# Antibody variants against a DUF6471 domain-containing protein

The target was a DUF6471 domain-containing protein from Pseudomonadota, possibly a single domain of it, and the binder was an antibody Fv. All structures and binding effects described here were computed, and none was measured.

Target sequence: MNEQTWNQRATNLLKSQMVLAGMSYEELIQRLAAIGVDESYKGIANKINRGTFSFVFFMQCMKALGVNEIRL

Starting design: VH: EVQLVQSGAEVKKPGASVKVSCKASGYSFIHMHIHWVRQAPGQGLEWIGGISPEYDDAVYRRKFQGRVTMTADTSTSTVYMELSSLRSEDTAVYYCARAVHRPSFGVWGQGTLVTVSS VL: DVQVTQSPSSLSASVGDRVTITCRSSQSLLYLNGKNGLSWYLHKPGKAPQLLIYEASNRASGVPDRFSGSGSGTDFTLTISSLQPEDFATYYCMQSRYAPFTFGQGTKVEIK

Structure prediction before any mutation:
């Protein structure tokens, strides 16, 4: 499996959690700001779509979404 | 203000596919999360999955994985749910609904009856 | 999958009665932020379901004061303080804390 396919899997994992939480990019940005993470709408959409975001960023998103566990 | 209007009833044979549309009116289609719920005759409500037009991603209940596809067309503010390899137990009223509040389903389409019979 | 079980499955009541419906979840629906992923719906034949209560206790916009929700964790209650003619319907709870989202089996409220 190539790097591009793994990036797509990372993107899909994060987006799936957002769909389940009913979370818009705008609301995610507000919640990230509340924990000290600054993102613009364009910046967050691009970062998520590339699938190359850090694990730290993923953990910050899970905190903002209120997700305690995920299934790979 | 926000309305979801679904396509009309469908009659299908086993093994066929059905594609149900859900057209949103009102503000901000791109930010809506649209889920699908069905109710078979004499049964309760069953969640199928959901889609976000904003980031073009869908999640499906495991039992439908491989048979269901959800898509969004932002130019027409319409979400589609396609269910393939239909069986008689897929006979149901199919609803689209807008997710709100973590989520709950705050606005519902009128429902589309899909009948699968030989 | 998380099961939610409603009680009773049906009941008969008169206009003006207080009606109580319970929903029990096989797992806690409590988020880390103190909110619960539990909602209540009203469903009449030939009509779309209607959201009554979200996050266990919040009335949806346009829902009359006679509807209230309570509970947290695994045990939840929908109360109709004084039943009206338009309230004869089937009521569902839904948990949305965990995928897949699951509905209770429904409670049919019938006229006595």
């Amino acid at each position: 499996m190539n790097e591009q396919t793994w990036n797509q899997r990372a993107t899909n994992l994060l987006k799936s959690q957002m769909v389940l939480a009913g979370m818009s990019y705008e609301e995610l940005i507000q919640r990230l700001a509340a924990i000290g993470v600054d993102e613009s709408y364009k910046g967050i959409a691009n970062k998520i779509n590339r699938g190359t975001f850090s694990f730290v960023f993923f953990m910050q998103c899970m905190k903002a979404l209120g997700v305690n566990e995920i299934r790979l | 203000e926000v309305q979801l209007v679904q396509s009309g009833a469908e009659v299908k044979k086993p093994g066929a596919s059905v594609k149900v549309s859900c057209k949103a009116s009102g503000y901000s289609f791109i930010h809506m999360h649209i889920h699908w719920v069905r109710q078979a005759p004499g049964q309760g409500l069953e969640w199928i999955g959901g889609i976000s037009p904003e980031y073009d991603d869908a999640v499906y209940r495991r039992k439908f994985q491989g048979r269901v596809t959800m898509t969004a067309d932002t130019s027409t503010s319409t979400v589609y749910m396609e269910l393939s390899s239909l069986r008689s137990e897929d006979t149901a009223v199919y609803y689209c609904a807008r997710a709100v509040h973590r989520p709950s389903f705050g606005v519902w389409g009128q429902g589309t009856l899909v009948t699968v019979s030989s | 999958d998380v099961q939610v079980t409603q009680s009773p499955s049906s009941l008969s009541a008169s206009v003006g009665d207080r009606v109580t419906i319970t929903c029990r979840s096989s797992q806690s629906l409590l988020y880390l932020n103190g909110k619960n992923g539990l909602s209540w719906y009203l469903h009449k034949p030939g009509k779309a379901p209607q959201l009554l209560i979200y996050e266990a206790s919040n009335r949806a916009s346009g829902v009359p004061d006679r509807f209230s929700g309570s509970g947290s964790g695994t045990d939840f209650t929908l109360t109709i303080s004084s039943l009206q003619p338009e309230d004869f319907a089937t009521y569902y709870c839904m948990q949305s804390r965990y995928a897949p989202f699951t509905f209770g089996q429904g409670t049919k409220v019938e006229i006595k």

Residues are numbered sequentially along each chain, and antibody residues are labelled VH or VL.

The starting design sat against the target helix that carries K15, S16, M18, V19 and L20. From CDR-H2, VH Y55 lay against target K15, M18, V19 and Y25, VH D57 hydrogen-bonded to target S16, and VH V59 covered target S16, V19 and L20. VH W47, VL A99 and VL F101 also gathered around target L20. VH E54 hydrogen-bonded to target Y41 and the backbone of target Y25, while VH H33 rested on target loop residues G22 and M23.

Elsewhere, VH R102 hydrogen-bonded to the backbone of target L65, and VL L32 touched target N68. Positive charges faced each other where VH R102 approached target R31 and where VH R62 approached target R71.

1. The variant VH H35->I/VH R102->W was predicted to bind worse than the starting design. VH H35, in CDR-H1, had only grazed target V19, while VH R102, in CDR-H3, had bonded to the backbone of target L65. Tryptophan removed the positive charge near target R31, but it also replaced a flexible hydrogen-bond donor with a bulky ring. The variant could not be placed reliably on the target, so its contacts and the cost of each edit remained unknown.

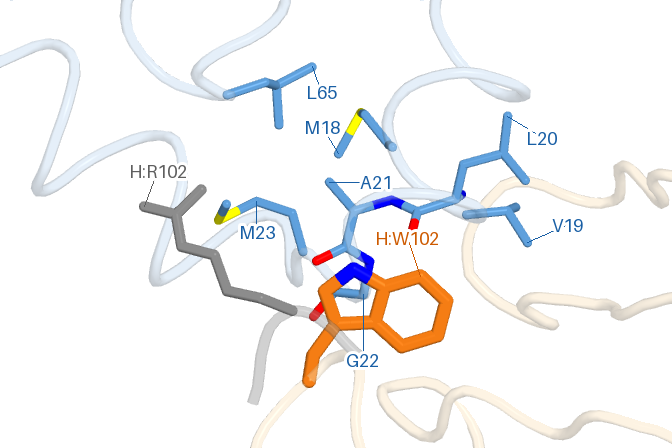
VH R102->W, with the variant laid onto the earlier design's pose, showing the old side chain in gray, the new one in orange and target residues including A21, M23 and L65 in blue. Throughout, dashed lines are the polar contacts of just the one model drawn; only those that persist from model to model count as bonds in the text.

2. With VH S52->F/VH P103->M, predicted binding was weaker. VH S52 in CDR-H2 and VH P103 in CDR-H3 had made only marginal contact with target V19 and L20, respectively. Larger hydrophobic side chains can suit such neighbours, but no dependable model of this complex emerged. Crowding or a change in loop shape may have been responsible.

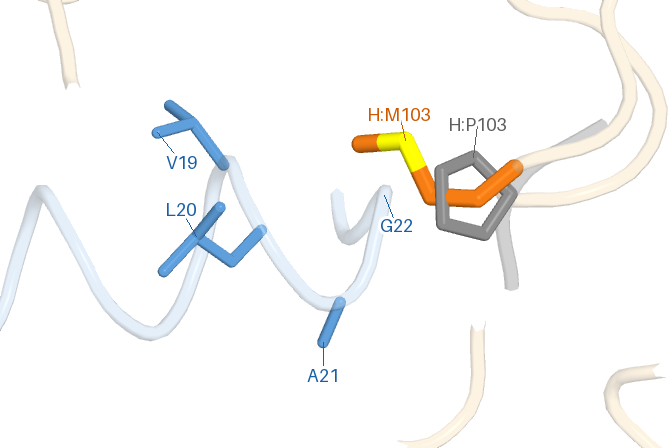
VH P103->M beside target V19, L20, A21 and G22.

3. The single edit VH V59->D weakened predicted binding. This CDR-H2 valine had lain across target S16, V19 and L20, a largely nonpolar patch of helix. The position of the variant on the target was uncertain, but a likely explanation is that aspartate offered little hydrophobic surface and carried a charge that was costly to bury there.

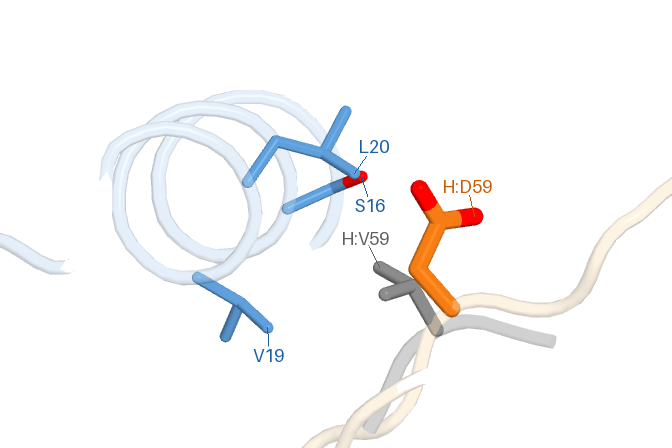
VH V59->D beside target S16, V19 and L20.

4. VL Y98->R left predicted binding about the same. The CDR-L3 tyrosine had only brushed target E69, whereas arginine formed a salt bridge with it. Meanwhile, VL L32 lost its contact with target N68. That loss may have offset the new pairing, or the salt bridge may have been worth little, as is common when water competes for the charges. The starting design remained the best design so far.

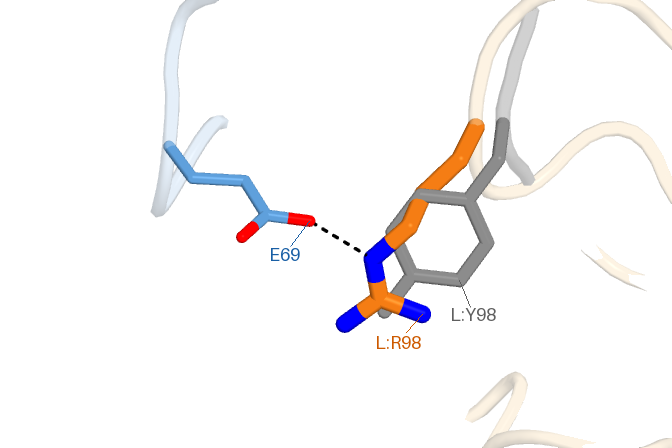
VL Y98->R beside target E69.

5. Combining VH E54->W/VH Y55->D/VL R97->L gave a variant predicted to bind worse. VH E54 had hydrogen-bonded to target Y25 and Y41, and VH Y55 had covered target K15, M18, V19 and Y25. VL R97, in CDR-L3, had scarcely reached target G66 and N68. No trustworthy pose was obtained. Disruption of the closely engaged CDR-H2 pair is a plausible cause, though the effects of the three edits could not be separated.

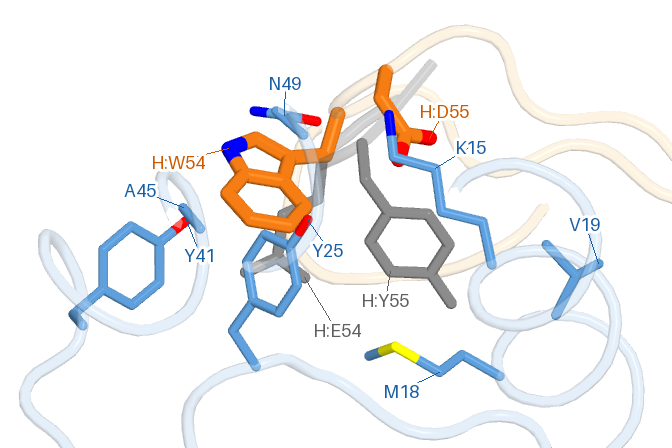
VH E54->W/VH Y55->D, with the variant laid onto the earlier design's pose, near target K15, M18, V19, Y25 and Y41.

6. With VH Y55->L alone, predicted binding was stronger. Leucine kept the hydrogen bond from its own backbone to target K15 and still packed against target K15, M18 and Y25. It gave up the tyrosine's contact with target V19 and its hydrogen bonds to the backbone of target M18, V19 and M23. This suggests that a compact nonpolar side chain fitted the site well enough to outweigh those bonds, perhaps because burying a hydroxyl has a cost of its own. The edit was carried forward into the best design so far.

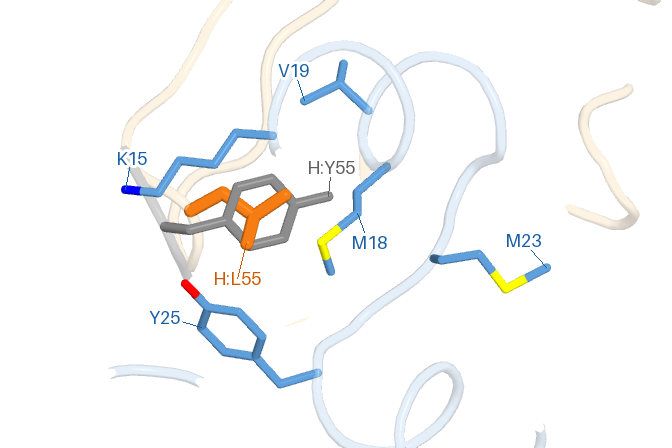
VH Y55->L among target K15, M18, V19, M23 and Y25.

7. VL N33->D made no appreciable difference to predicted binding. Neither asparagine nor aspartate at this CDR-L1 position held a consistent contact with the target, so the added negative charge found no lasting partner. VH R102 lost its hydrogen bond to the backbone of target L65, apparently at little net cost. The edit was not kept.

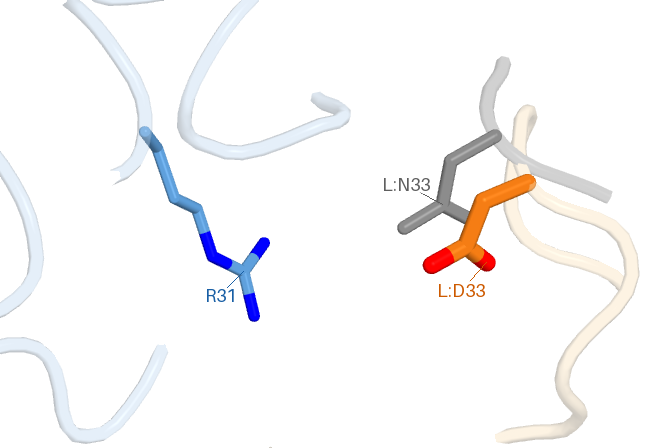
VL N33->D shown with target R31.

8. Predicted binding was weaker for VH E54->Y/VH R102->Y/VL L32->N than for the best design so far. VH Y54 still contacted target Y25 and Y41 and bonded to the latter, but lacked the glutamate's bond to the backbone of target Y25. VH Y102 exchanged the bond to target L65 for packing against target M23 and R31 and a hydrogen bond to that arginine. In CDR-L1, VL N32 lost the leucine's contact with target N68 and only skimmed target G66. The losses seem to have outweighed the new contacts, although no one edit could be blamed.

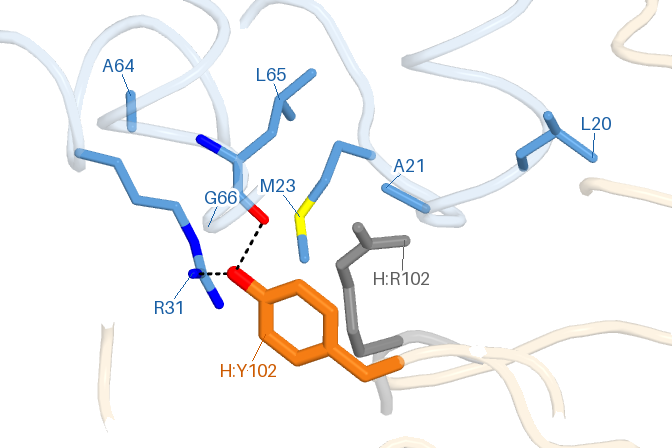
VH R102->Y with target residues including M23, R31 and L65.

9. The pair VH H33->V/VL N33->Y was predicted to bind far better. In the best design so far, VH H33 of CDR-H1 had touched target V19, G22 and M23 and bonded to the backbone of that methionine. Valine kept only the contacts with target V19 and G22, and VL Y33 just reached target I35 and K63. The edited residues therefore explained little by themselves. Nearby, however, VH H35 gained a hydrogen bond to the backbone of target V19 and contact with target L20, while VH D57 gained contact with target V19. The smaller valine may have let VH settle closer to the helix, but neither edit was tested alone. Both were carried forward.

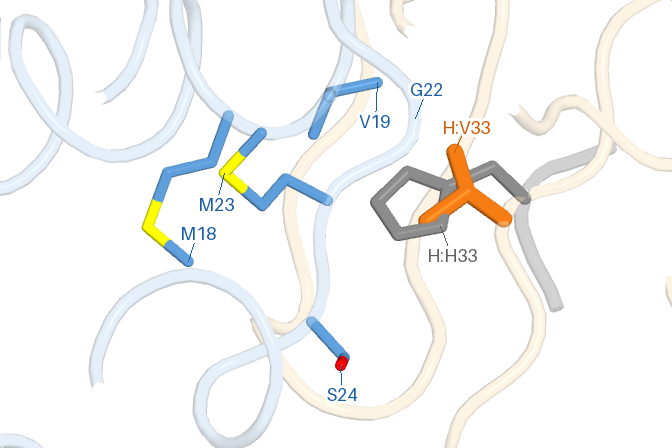
VH H33->V beside target M18, V19, G22, M23 and S24.

10. VH D57->E/VH P103->V/VL Y31->T strengthened predicted binding. The longer VH E57 lost the aspartate's hydrogen bonds to target S16 but reached target N12, while staying against target K15 and V19. VH V103 touched target A21 as the proline had, and VL T31 gave up a faint contact with target G66. Elsewhere, VH R102 formed a salt bridge with target E27, VH E54 met target S24, and VL Y33 settled against target G66. In exchange, VH V33 lost its packing against target V19 and G22, and VH H35 lost its backbone hydrogen bond. Removing the proline may have freed CDR-H3 to position its arginine, though the gain could only be assigned to the whole set. This variant became the best design so far.

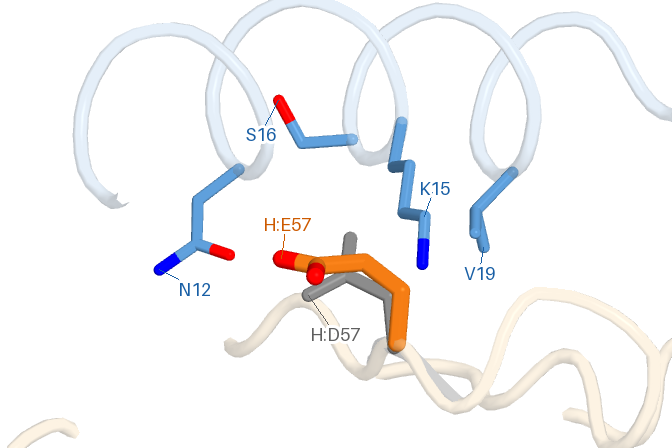
VH D57->E beside target N12, K15, S16 and V19.

11. With VH R102->I/VL A99->V, predicted binding was far weaker. The arginine had lain against target M23 and E27 and paired with the glutamate's charge, whereas isoleucine touched only target R31. In CDR-L3, VL V99 contacted target L20 as alanine had. VH V33 and VH H35 recovered their earlier contacts, but VH E54 lost target S24 and VL Y33 lost target G66. Losing the salt bridge probably mattered, and extra bulk beside target L20 may also have shifted the antibody.

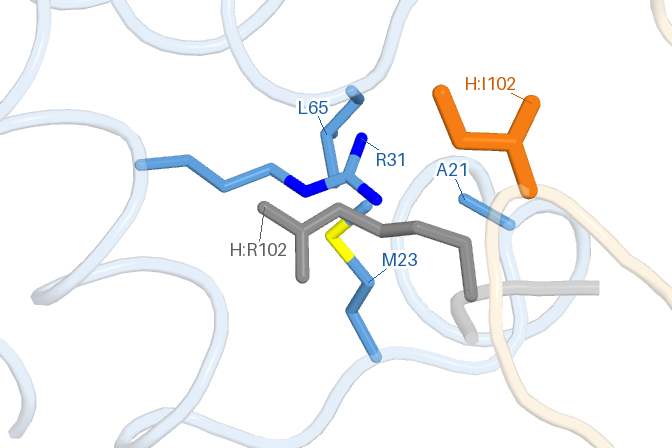
VH R102->I, with the old binder laid onto the new pose, near target A21, M23, R31 and L65.

12. The variant VH I51->M/VL Y33->T was predicted to bind about as well as the best design so far. At VH position 51 in CDR-H2, both side chains made only glancing contact with target V19. VL T33 gave up the tyrosine's packing against target R31 and G66, retaining just a light touch on the arginine. The aromatic ring thus appeared dispensable in this setting. Neither edit was kept.

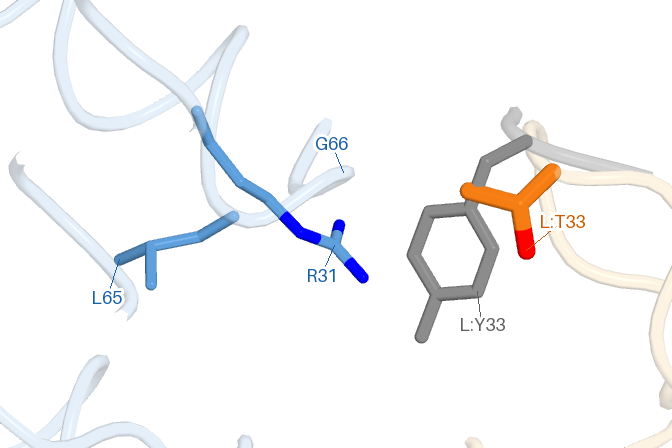
VL Y33->T near target R31, L65 and G66.

13. After VL Y33->F/VL Y98->K, predicted binding was essentially unchanged. Phenylalanine preserved the contacts with target R31 and G66 and added target L65, suggesting that the tyrosine's hydroxyl had contributed little. Lysine stayed against target E69 and formed a salt bridge with it. As with arginine in variant 4, that pairing came with no clear predicted benefit, and the best design so far stayed as it was.

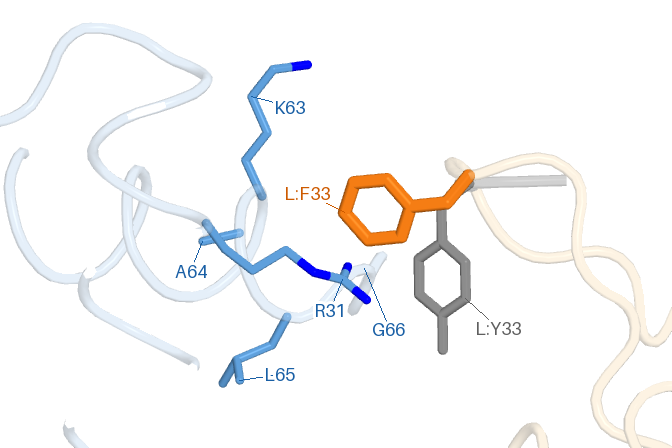
VL Y33->F with target residues including R31, L65 and G66.

14. VH L55->N/VL L32->G was predicted to bind worse. Asparagine added a hydrogen bond to the backbone of target K15 but lost the leucine's contact with target M18. VL G32 replaced packing against target G66 with a hydrogen bond between the two backbones. VH E57 gained contact with target S16, while VH R102 traded its salt bridge with target E27 for a bond to the backbone of target A21. The new polar contacts apparently did not repay the lost hydrophobic packing and charge pairing.

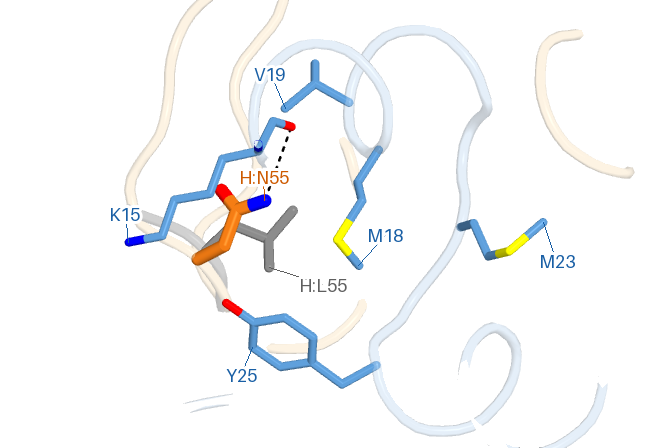
VH L55->N among target K15, M18, V19, M23 and Y25.

15. For VH E57->R/VH R102->Y, predicted binding was weaker. VH R57 kept the contacts with target N12, K15 and V19 and added a hydrogen bond to target S16, but it put a positive charge beside the target lysine. VH Y102 touched only target M23, with no salt bridge to target E27. Either change of charge could have contributed, and neither edit was kept.

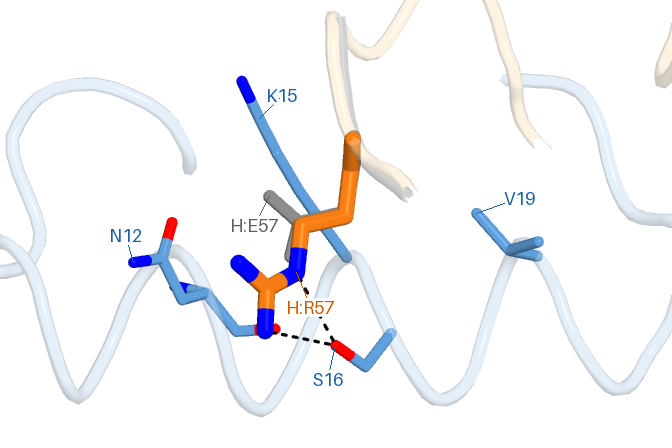
VH E57->R beside target N12, K15, S16 and V19.

The best design overall was variant 10, which differed from the start by VH H33->V/VH Y55->L/VH D57->E/VH P103->V/VL Y31->T/VL N33->Y. It was predicted to bind far better than the starting design, and its interface was modelled with confidence.

Final design: VH: EVQLVQSGAEVKKPGASVKVSCKASGYSFIHMVIHWVRQAPGQGLEWIGGISPELDEAVYRRKFQGRVTMTADTSTSTVYMELSSLRSEDTAVYYCARAVHRVSFGVWGQGTLVTVSS VL: DVQVTQSPSSLSASVGDRVTITCRSSQSLLTLYGKNGLSWYLHKPGKAPQLLIYEASNRASGVPDRFSGSGSGTDFTLTISSLQPEDFATYYCMQSRYAPFTFGQGTKVEIK

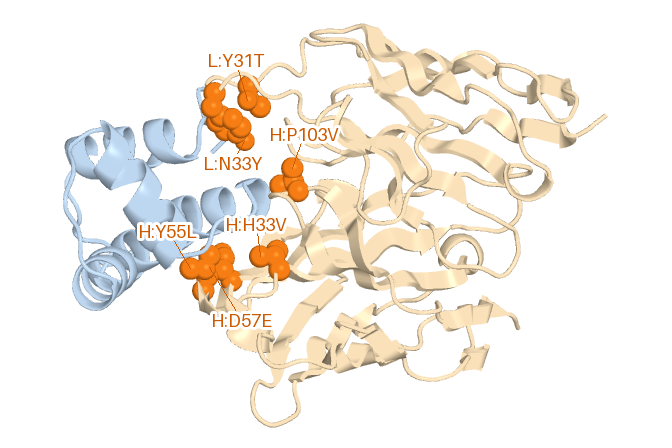
The whole final complex, with the target in pale blue, the antibody in pale orange and the side chains that differ from the start as orange spheres.

Against this target, the predictions favored nonpolar coverage of the helix from K15 to A21, with CDR-H2 carrying much of the interface. The clearest evidence came from single edits: leucine was preferred to tyrosine at VH 55, against target M18 and Y25, and valine to aspartate at VH 59, against target V19 and L20. VH W47, VL A99 and VL F101 completed the hydrophobic surroundings of target L20. Valines at VH 33 and VH 103 were favored too, though only as parts of combined edits.

Around that core, the favored design used long, charged side chains: glutamate at VH 54 to hydrogen-bond with target Y25 and Y41, glutamate at VH 57 alongside target N12 and K15, and arginine at VH 102 to pair with target E27. Despite that arginine's closeness to target R31, every variant that replaced it was predicted to bind worse, although each carried other edits as well. VL 33 tolerated several side chains, and a positive charge at VL 98 offered no clear advantage.

The predictions argued against aspartate at VH 59. Less directly, they also disfavored small polar residues at VH 55, aromatic residues at VH 54, and aromatic or aliphatic replacements at VH 102. Added hydrogen bonds or salt bridges were not enough by themselves to signal stronger predicted binding, so each is best weighed against the packing and pairing lost elsewhere.